The binder covers a largely hydrophobic helix near the C-terminal end of the target sequence, together with an adjoining patch formed by the N-terminus and a charged stretch from the middle of the chain. The target is transcription initiation factor TFIID subunit 1-like, possibly just one domain of it, and the binder is a helical minibinder of 74 residues.

Target sequence: MVTLSSVLESIINDMRDLPNTYPFHTPVNGKVVKDYYKIITRPMDLQTLRENVRKRMYPSREEFRESVELVYKNSATYNGAKHPLTLVSQAMLNLCDEKLKEVDVYLLLGLHILAKRLKGC

Starting binder: MLEEVLERFSPEELEIAAELVEEMSPSTQAEMLRLAEKYKKGEKYSEEEEDAVFRIVLGFPKLLKETLKERAKQ

Structure prediction before any mutation:
């Protein structure tokens, strides 16, 4: 059965499979990157994102997208906007946006088709 | 705008999409219409409505492209 959660997990898999995403797969280790949690107040990573999906913490696409955006924004804040890791995280966010937008396009296409048939009635 | 959405599709793609919608049950078509109208009004979906949107339309892009590709071979 296709559900919001199953689609969101699929998007996470697609983002993880993009090149060079390894640094975003799990939470930043605060013992290794000692100032990270002094600077980043809302940490996010792909493992936590998947756990949150499985816990049904995202009742809508927008709430999920906000967490994906945190991955990008945190890297921009900690590493800098033009840092290679930030570019990787931007690619993940762009892929997420593409996947979420396609559904709306086809929903509106369906409306158009059905509206023409109702006019015939 | 609905007109901008239609410009993204060729006449053949629109024909195939119409066929896919016709194959849906009447109850699925009614739900699709309700959800699409709600989207146009900018109203938020419930979690159950988000599930329904994906259930109804997730397969369209793939089926549309595969059907178009198959017809091009003929």
């Amino acid at each position: 059965m296709v559900t919001l959660s199953s689609v969101l997990e699929s998007i996470i898999n697609d983002m993880r499979d993009l090149p060079n995403t390894y640094p975003f797969h799990t939470p930043v280790n605060g013992k290794v990157v000692k100032d990270y949690y002094k600077i980043i107040t809302r940490p996010m990573d792909l493992q936590t994102l998947r756990e949150n999906v499985r816990k049904r913490m995202y009742p809508s696409r927008e709430e999920f997208r906000e967490s994906v955006e945190l991955v990008y924004k945190n890297s921009a804040t900690y590493n800098g906007a033009k840092h290679p890791l930030t570019l990787v995280s931007q690619a993940m966010l762009n892929l997420c946006d593409e996947k979420l937008k396609e559904v709306d396009v086809y929903l509106l296409l369906g409306l158009h088709i059905l509206a023409k048939r109702l006019k015939g009635c | 705008m609905l007109e901008e959405v239609l410009e993204r599709f060729s006449p053949e793609e629109l024909e195939i999409a119409a066929e896919l919608v016709e194959e849906m049950s009447p109850s699925t078509q009614a739900e699709m219409l309700r959800l699409a109208e709600k989207y146009k009004k900018g109203e938020k979906y419930s979690e159950e409505e988000e599930d329904a949107v994906f259930r109804i339309v997730l397969g369209f892009p793939k089926l549309l492209k595969e059907t178009l590709k198959e017809r091009a071979k003929q």

Every gain, loss and tie described here is a computed estimate rather than a measurement, as is every structure. Each candidate changes the working design, meaning the best binder so far, and is compared with it.

## Candidate 1: positions 33 and 36

Our model suggests that changing leucine 33 to methionine and alanine 36 to threonine greatly hinders recognition of the target. In the starting binder, Leu33 rests on the target's Leu114, and Ala36 fits against its Leu107 and Leu111. The candidate cannot be placed reliably on the target, so there are no new contacts to read. A branched threonine may crowd those leucines, but either change could be responsible. The starting binder remains the working design.

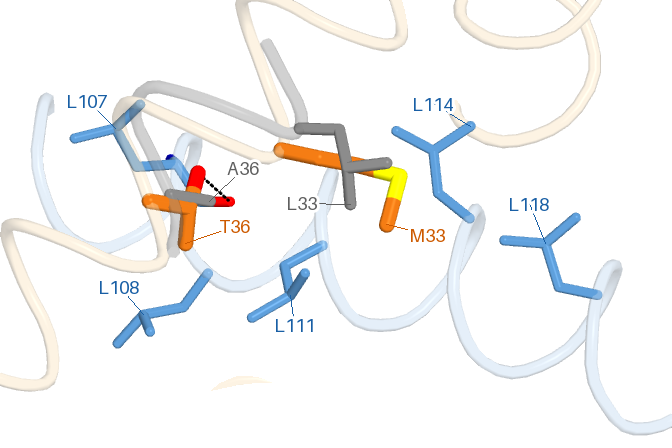
Alanine 36 to threonine and leucine 33 to methionine near target Leu107, Leu111 and Leu114, with old side chains gray, new ones orange and target residues blue. The close-ups each come from a single predicted structure, whose polar contacts are dashed; a bond that most other predictions lack is treated as absent in the text.

## Candidate 2: positions 39 and 58

Against the target, the variant with tyrosine 39 to aspartate and leucine 58 to alanine is predicted to perform worse than the working design. Tyr39 lies against the target's Asp104 and Leu108, whereas aspartate only grazes Leu108 and probably sits poorly near another acid. Ala58 keeps the target's Val2 but no longer reaches its Val7. Neither change is kept.

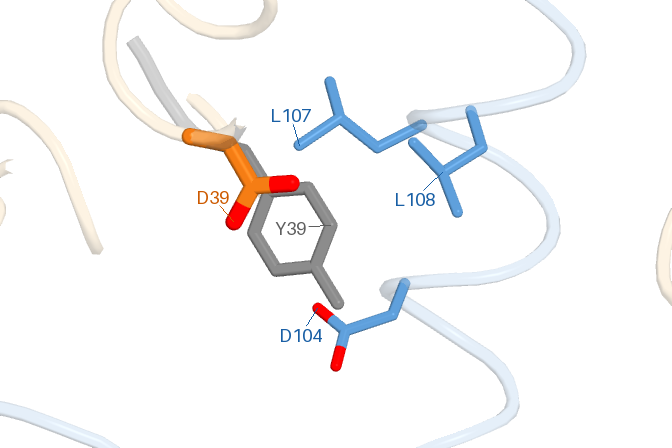
Tyrosine 39 to aspartate, with target Asp104, Leu107 and Leu108.

## Candidate 3: positions 36 and 61

Next come alanine 36 to glycine and proline 61 to lysine. The predicted call is much stronger binding. Lys61 retains proline's contact with the target's Tyr106 and adds a salt bridge to its Glu102; removing a proline may also ease the binder's fourth helix. Gly36 only brushes the target's Leu107 and Leu111, perhaps letting the helices settle together, and binder Tyr39 gains a hydrogen bond to target Asp104. The credit cannot be divided, and both changes enter the working design.

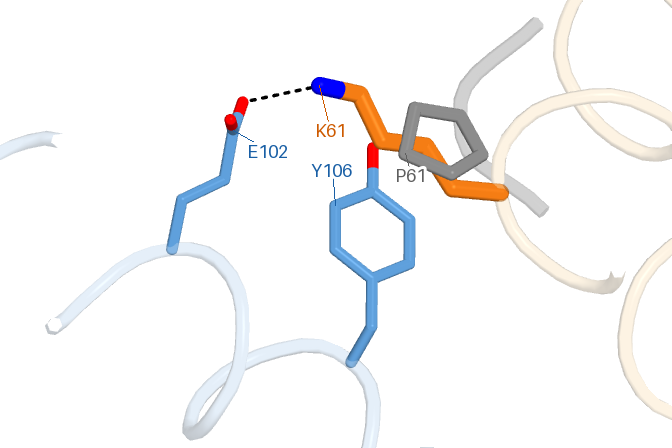
Proline 61 to lysine beside target Glu102 and Tyr106, with the old binder laid onto the new pose.

## Candidate 4: positions 45 and 50

Our model suggests that tyrosine 45 to aspartate with glutamate 50 to methionine hinders recognition. Glu50 holds the target's Arg61 through both a salt bridge and a backbone hydrogen bond, while touching its Leu4 and Ser60. Uncharged methionine merely leans on that arginine. Asp45 also gives up the tyrosine's faint contact with target Arg61 and Leu107. The pair is dropped.

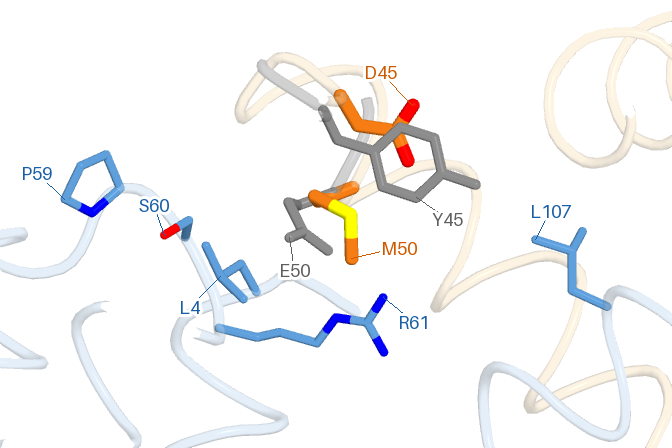
Glutamate 50 to methionine and tyrosine 45 to aspartate, with target Leu4, Ser60, Arg61 and Leu107.

## Candidate 5: positions 44 and 61

The variant with lysine 44 to tyrosine and lysine 61 to tyrosine is expected to perform far worse than the working design. Each change removes a salt bridge: Lys44 to the target's Glu63, and Lys61 to its Glu102. Tyr44 finds no lasting partner, and Tyr61 keeps only target Tyr106. Lost charge pairing is the likely cost, and both lysines stay.

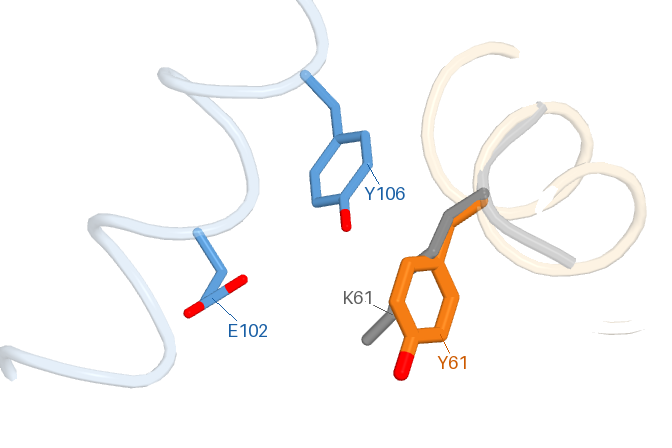
Lysine 61 to tyrosine, with target Glu102 and Tyr106.

## Candidate 6: positions 32 and 36

For methionine 32 to glutamate with glycine 36 to tyrosine, the prediction is much weaker binding. Glu32 keeps methionine's contacts with target Gly110 and Leu114 and adds Leu111, but puts a charge on a greasy surface. Tyr36 also meets target Leu111, while binder Tyr39 loses its hold on target Asp104, as though the new ring wedges the helices apart. The working design is unchanged.

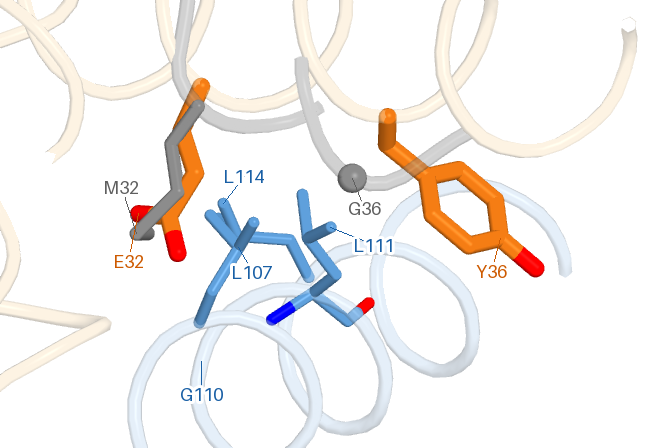
Methionine 32 to glutamate and glycine 36 to tyrosine, with target Leu107, Gly110, Leu111 and Leu114.

## Candidate 7: positions 4 and 29

Our model suggests that glutamate 4 to methionine with glutamine 29 to glutamate has little effect on recognition. Binder position 4 makes no persistent contact in either form. Glu29 stays against the target's Leu114 and gains a salt bridge to its Arg117. That gain may be offset, since binder Leu33 leaves target Leu114 and binder Glu50 comes near the like-charged target Glu62. Neither change is carried forward.

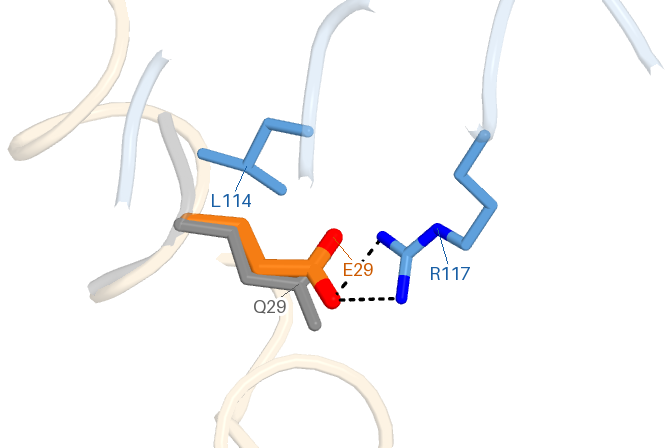
Glutamine 29 to glutamate, with target Leu114 and Arg117.

## Candidate 8: positions 40 and 55

Against the target, the variant with lysine 40 to arginine and arginine 55 to lysine is predicted to perform on par with the working design. Both swaps preserve charge and contacts: position 40 still lies on the target's Leu111, and position 55 still skims its Val2. The original residues stay.

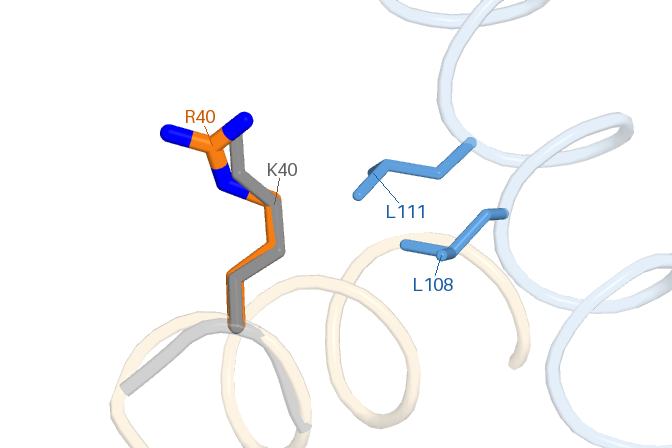
Lysine 40 to arginine, with target Leu108 and Leu111.

## Candidate 9: positions 50 and 61

Here the changes are glutamate 50 to proline and lysine 61 to alanine. The predicted call is sharply reduced binding. Pro50 loses all of the glutamate's contacts around target Arg61 and may distort its own helix; nearby, binder Glu47 loses its salt bridge to target Arg56. Ala61 touches the target's Tyr106 but cannot pair with its Glu102. Binder Lys65 takes over that pairing without rescuing the candidate, which is set aside.

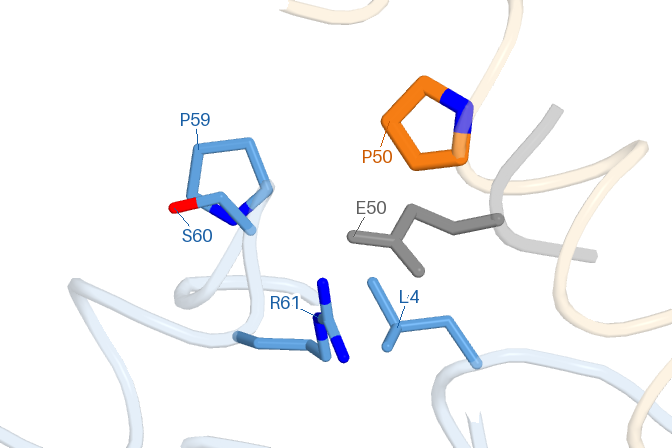
Glutamate 50 to proline, with target Leu4, Pro59, Ser60 and Arg61.

## Candidate 10: positions 39 and 45

Our model suggests that tyrosine 39 to histidine with tyrosine 45 to tryptophan impairs recognition. The shorter His39 still touches the target's Asp104, but loses the hydrogen bond to it and the contact with its Leu107 and Leu108. Trp45 settles against target Leu107, apparently too little compensation, and binder Glu50 loses its hydrogen bond to the backbone of target Arg61. Both tyrosines stay.

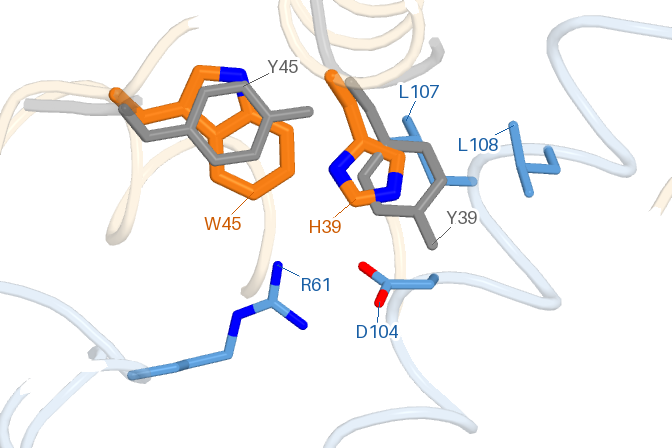
Tyrosine 39 to histidine and tyrosine 45 to tryptophan, with target Arg61, Asp104, Leu107 and Leu108.

## Candidate 11: positions 5 and 36

The variant with valine 5 to leucine and glycine 36 to histidine is computed to perform far worse than the working design. Position 5 shifts from the target's Leu108 and Leu109 to its Leu109 and His112. His36 presses on target Leu111, while binder Glu37 loses that leucine and binder Tyr39 loses its hydrogen bond to target Asp104. The same losses accompany Tyr36, which points to crowding at this position. Neither change is kept.

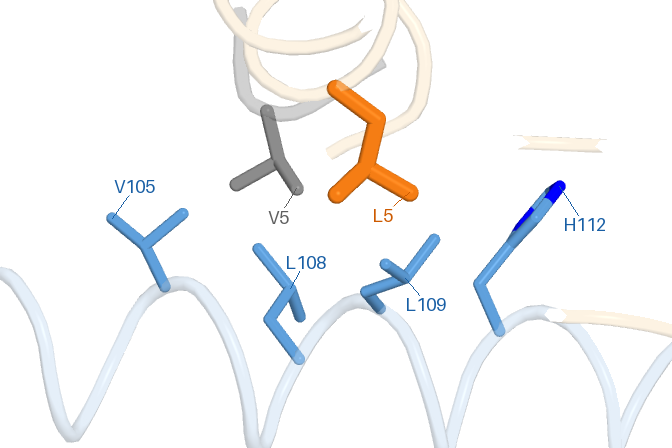
Valine 5 to leucine, with target Val105, Leu108, Leu109 and His112.

## Candidate 12: positions 39 and 54

With tyrosine 39 to tryptophan and phenylalanine 54 to tyrosine, the prediction is weaker binding. The contacts do little to explain this: Trp39 keeps the tyrosine's partners and hydrogen bond, and Tyr54 remains among the target's Leu4, Val7, Arg61 and Val103. An added hydroxyl may be costly in that mostly nonpolar pocket. The working design stands.

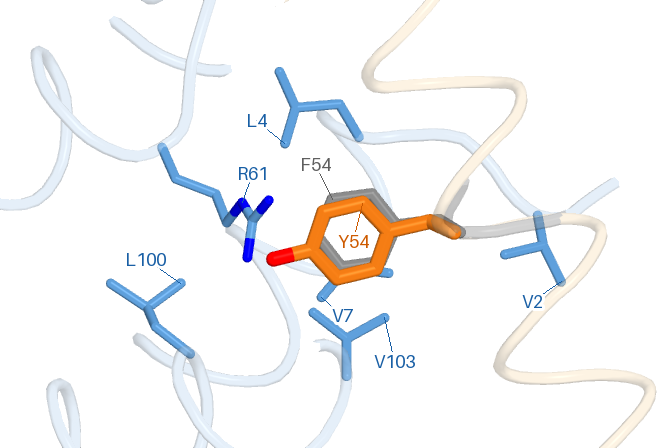
Phenylalanine 54 to tyrosine, with target Leu4, Val7, Arg61 and Val103.

## Candidate 13: positions 8 and 60

Our model suggests that arginine 8 to methionine with phenylalanine 60 to tyrosine leaves recognition about the same. Met8 keeps the target's Val105 and removes a positive charge near its Lys101. Tyr60 trades nonpolar contact with target Leu109 and Gly110 for contact with Tyr106 and hydrogen bonds to the backbone of Tyr106 and Gly110. Those bonds may only repay the cost of shedding water. The pair is not adopted.

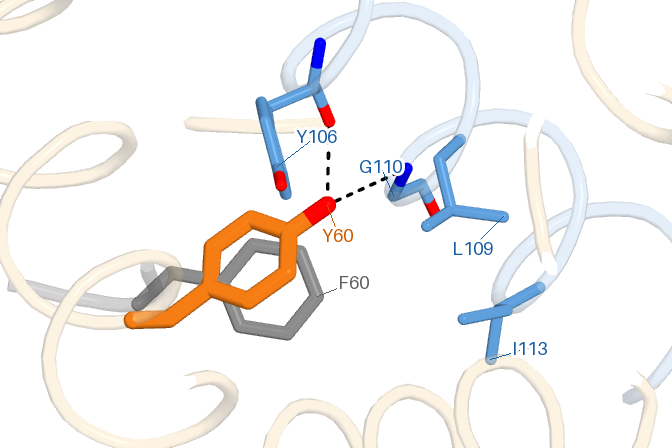
Phenylalanine 60 to tyrosine, with target Tyr106, Leu109 and Gly110.

## Candidate 14: positions 39 and 57

Against the target, the variant with tyrosine 39 to lysine and valine 57 to alanine is predicted to perform better than the working design. Lys39 replaces the hydrogen bond to the target's Asp104 with a salt bridge, although it also approaches the positive target Arg61. Ala57 keeps target Val103 but releases Tyr106 and Leu107, while binder Val53 and Leu58 gain target Leu107 and Val103, respectively. Charge pairing, a closer fit or both may be at work. Both changes join the working design.

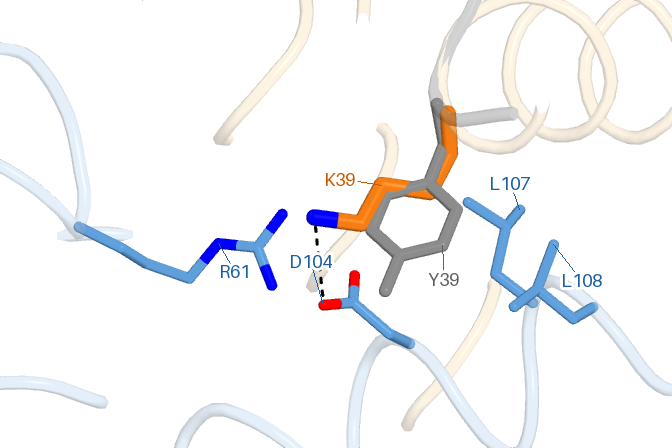
Tyrosine 39 to lysine, with target Arg61, Asp104, Leu107 and Leu108.

## Candidate 15: positions 33 and 53

Now take leucine 33 to valine with valine 53 to serine. The predicted call is stronger binding. Val33 touches the target's Leu111 as well as its Leu114. Ser53 trades valine's contact with target Leu107 for a light brush against that residue, Arg61 and Val103. Binder Lys40 now reaches target Leu108, and binder Phe54 reaches target Leu100, so the smaller side chains may let their neighbours seat better. Both changes are carried forward.

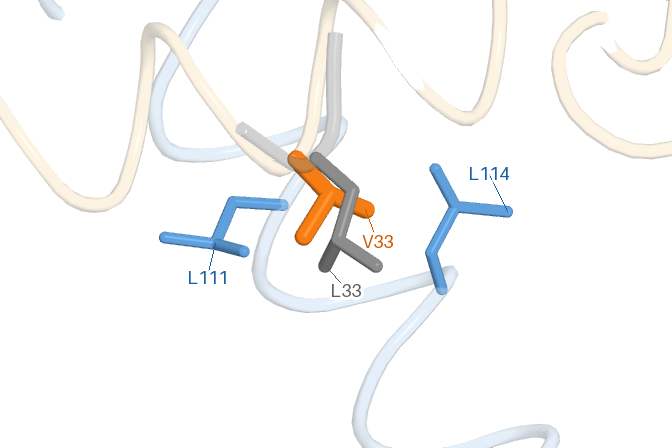
Leucine 33 to valine, with target Leu111 and Leu114.

## Candidate 16: positions 5 and 54

Our model suggests that valine 5 to phenylalanine with phenylalanine 54 to aspartate severely hinders recognition. Phe5 keeps the target's Leu108 and Leu109 and adds its His112, which binder Leu2 loses. Asp54 forms a salt bridge with target Arg61 and still touches Val7, but abandons Leu4, Leu100 and Val103. A charge pair is probably poor payment for emptying that hydrophobic pocket. The candidate is discarded.

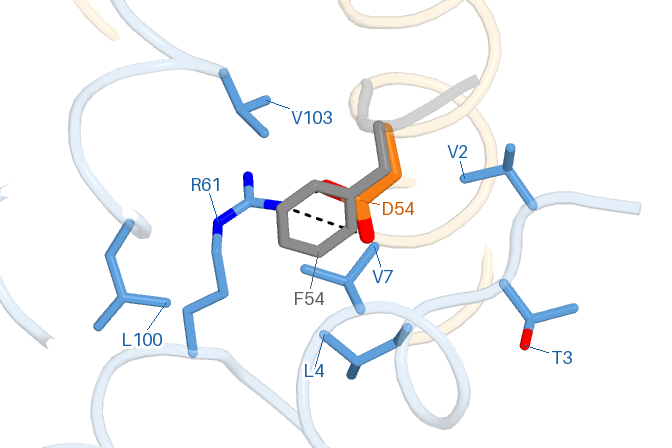
Phenylalanine 54 to aspartate, with target Leu4, Val7, Arg61, Leu100 and Val103.

## Candidate 17: positions 9 and 64

The variant with phenylalanine 9 to alanine and leucine 64 to glutamate is expected to perform worse than the working design. From a binder loop, Phe9 covers the target's Val105, Tyr106 and Leu109, and alanine holds none of them. Neighbouring Arg8 also loses its salt bridge to target Glu98. Glu64 hydrogen-bonds to target Tyr106, which leucine only grazes, but this seems not to replace the ring. Neither change is kept.

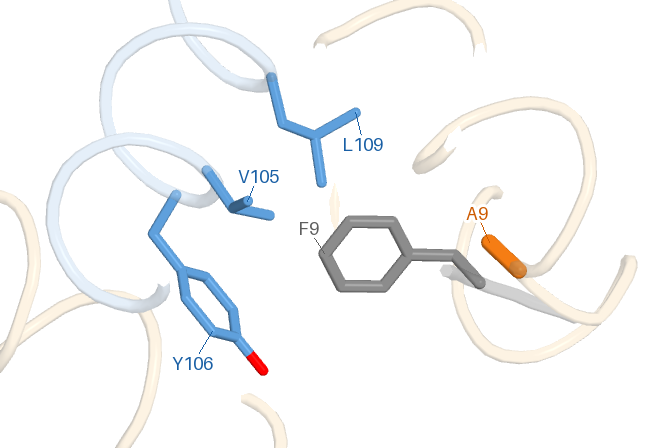
Phenylalanine 9 to alanine, with target Val105, Tyr106 and Leu109.

## What the target wants from a binder

The best design overall is candidate 15, which differs from the start by Val33, Gly36, Lys39, Ser53, Ala57 and Lys61. It is predicted to bind far better than the starting binder, with a confidently modelled interface.

Final binder: MLEEVLERFSPEELEIAAELVEEMSPSTQAEMVRLGEKKKKGEKYSEEEEDASFRIALGFKKLLKETLKERAKQ

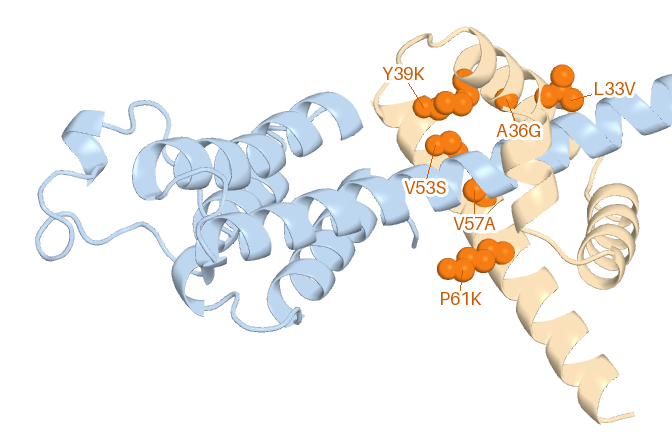
The whole final complex, with the target pale blue, the binder pale orange and the side chains that differ from the start as orange spheres.

Because the changes come in pairs, each positional preference is an inference. The predictions favor nonpolar rings on the target's hydrophobic patches: Phe54 in the pocket around its Leu4, Val7, Leu100 and Val103, and Phe9 over its Val105, Tyr106 and Leu109. Along the target helix from Val103 to Leu114, they favor compact binder residues at 33, 53 and 57, and glycine at 36.

Around that core, they favor matched charges: binder Lys39 with target Asp104, binder Lys61 with target Glu102, binder Lys44 with target Glu63, and binder Glu50 with both the side chain and backbone of target Arg61. An extra salt bridge or hydrogen bond, as at binder positions 29 and 60, does not guarantee a gain. The predictions favor binders that avoid bulk at 36, acids at 32, 39 or 54, loss of charge at 50 or 61, and any trade of a well-seated phenylalanine for a polar contact.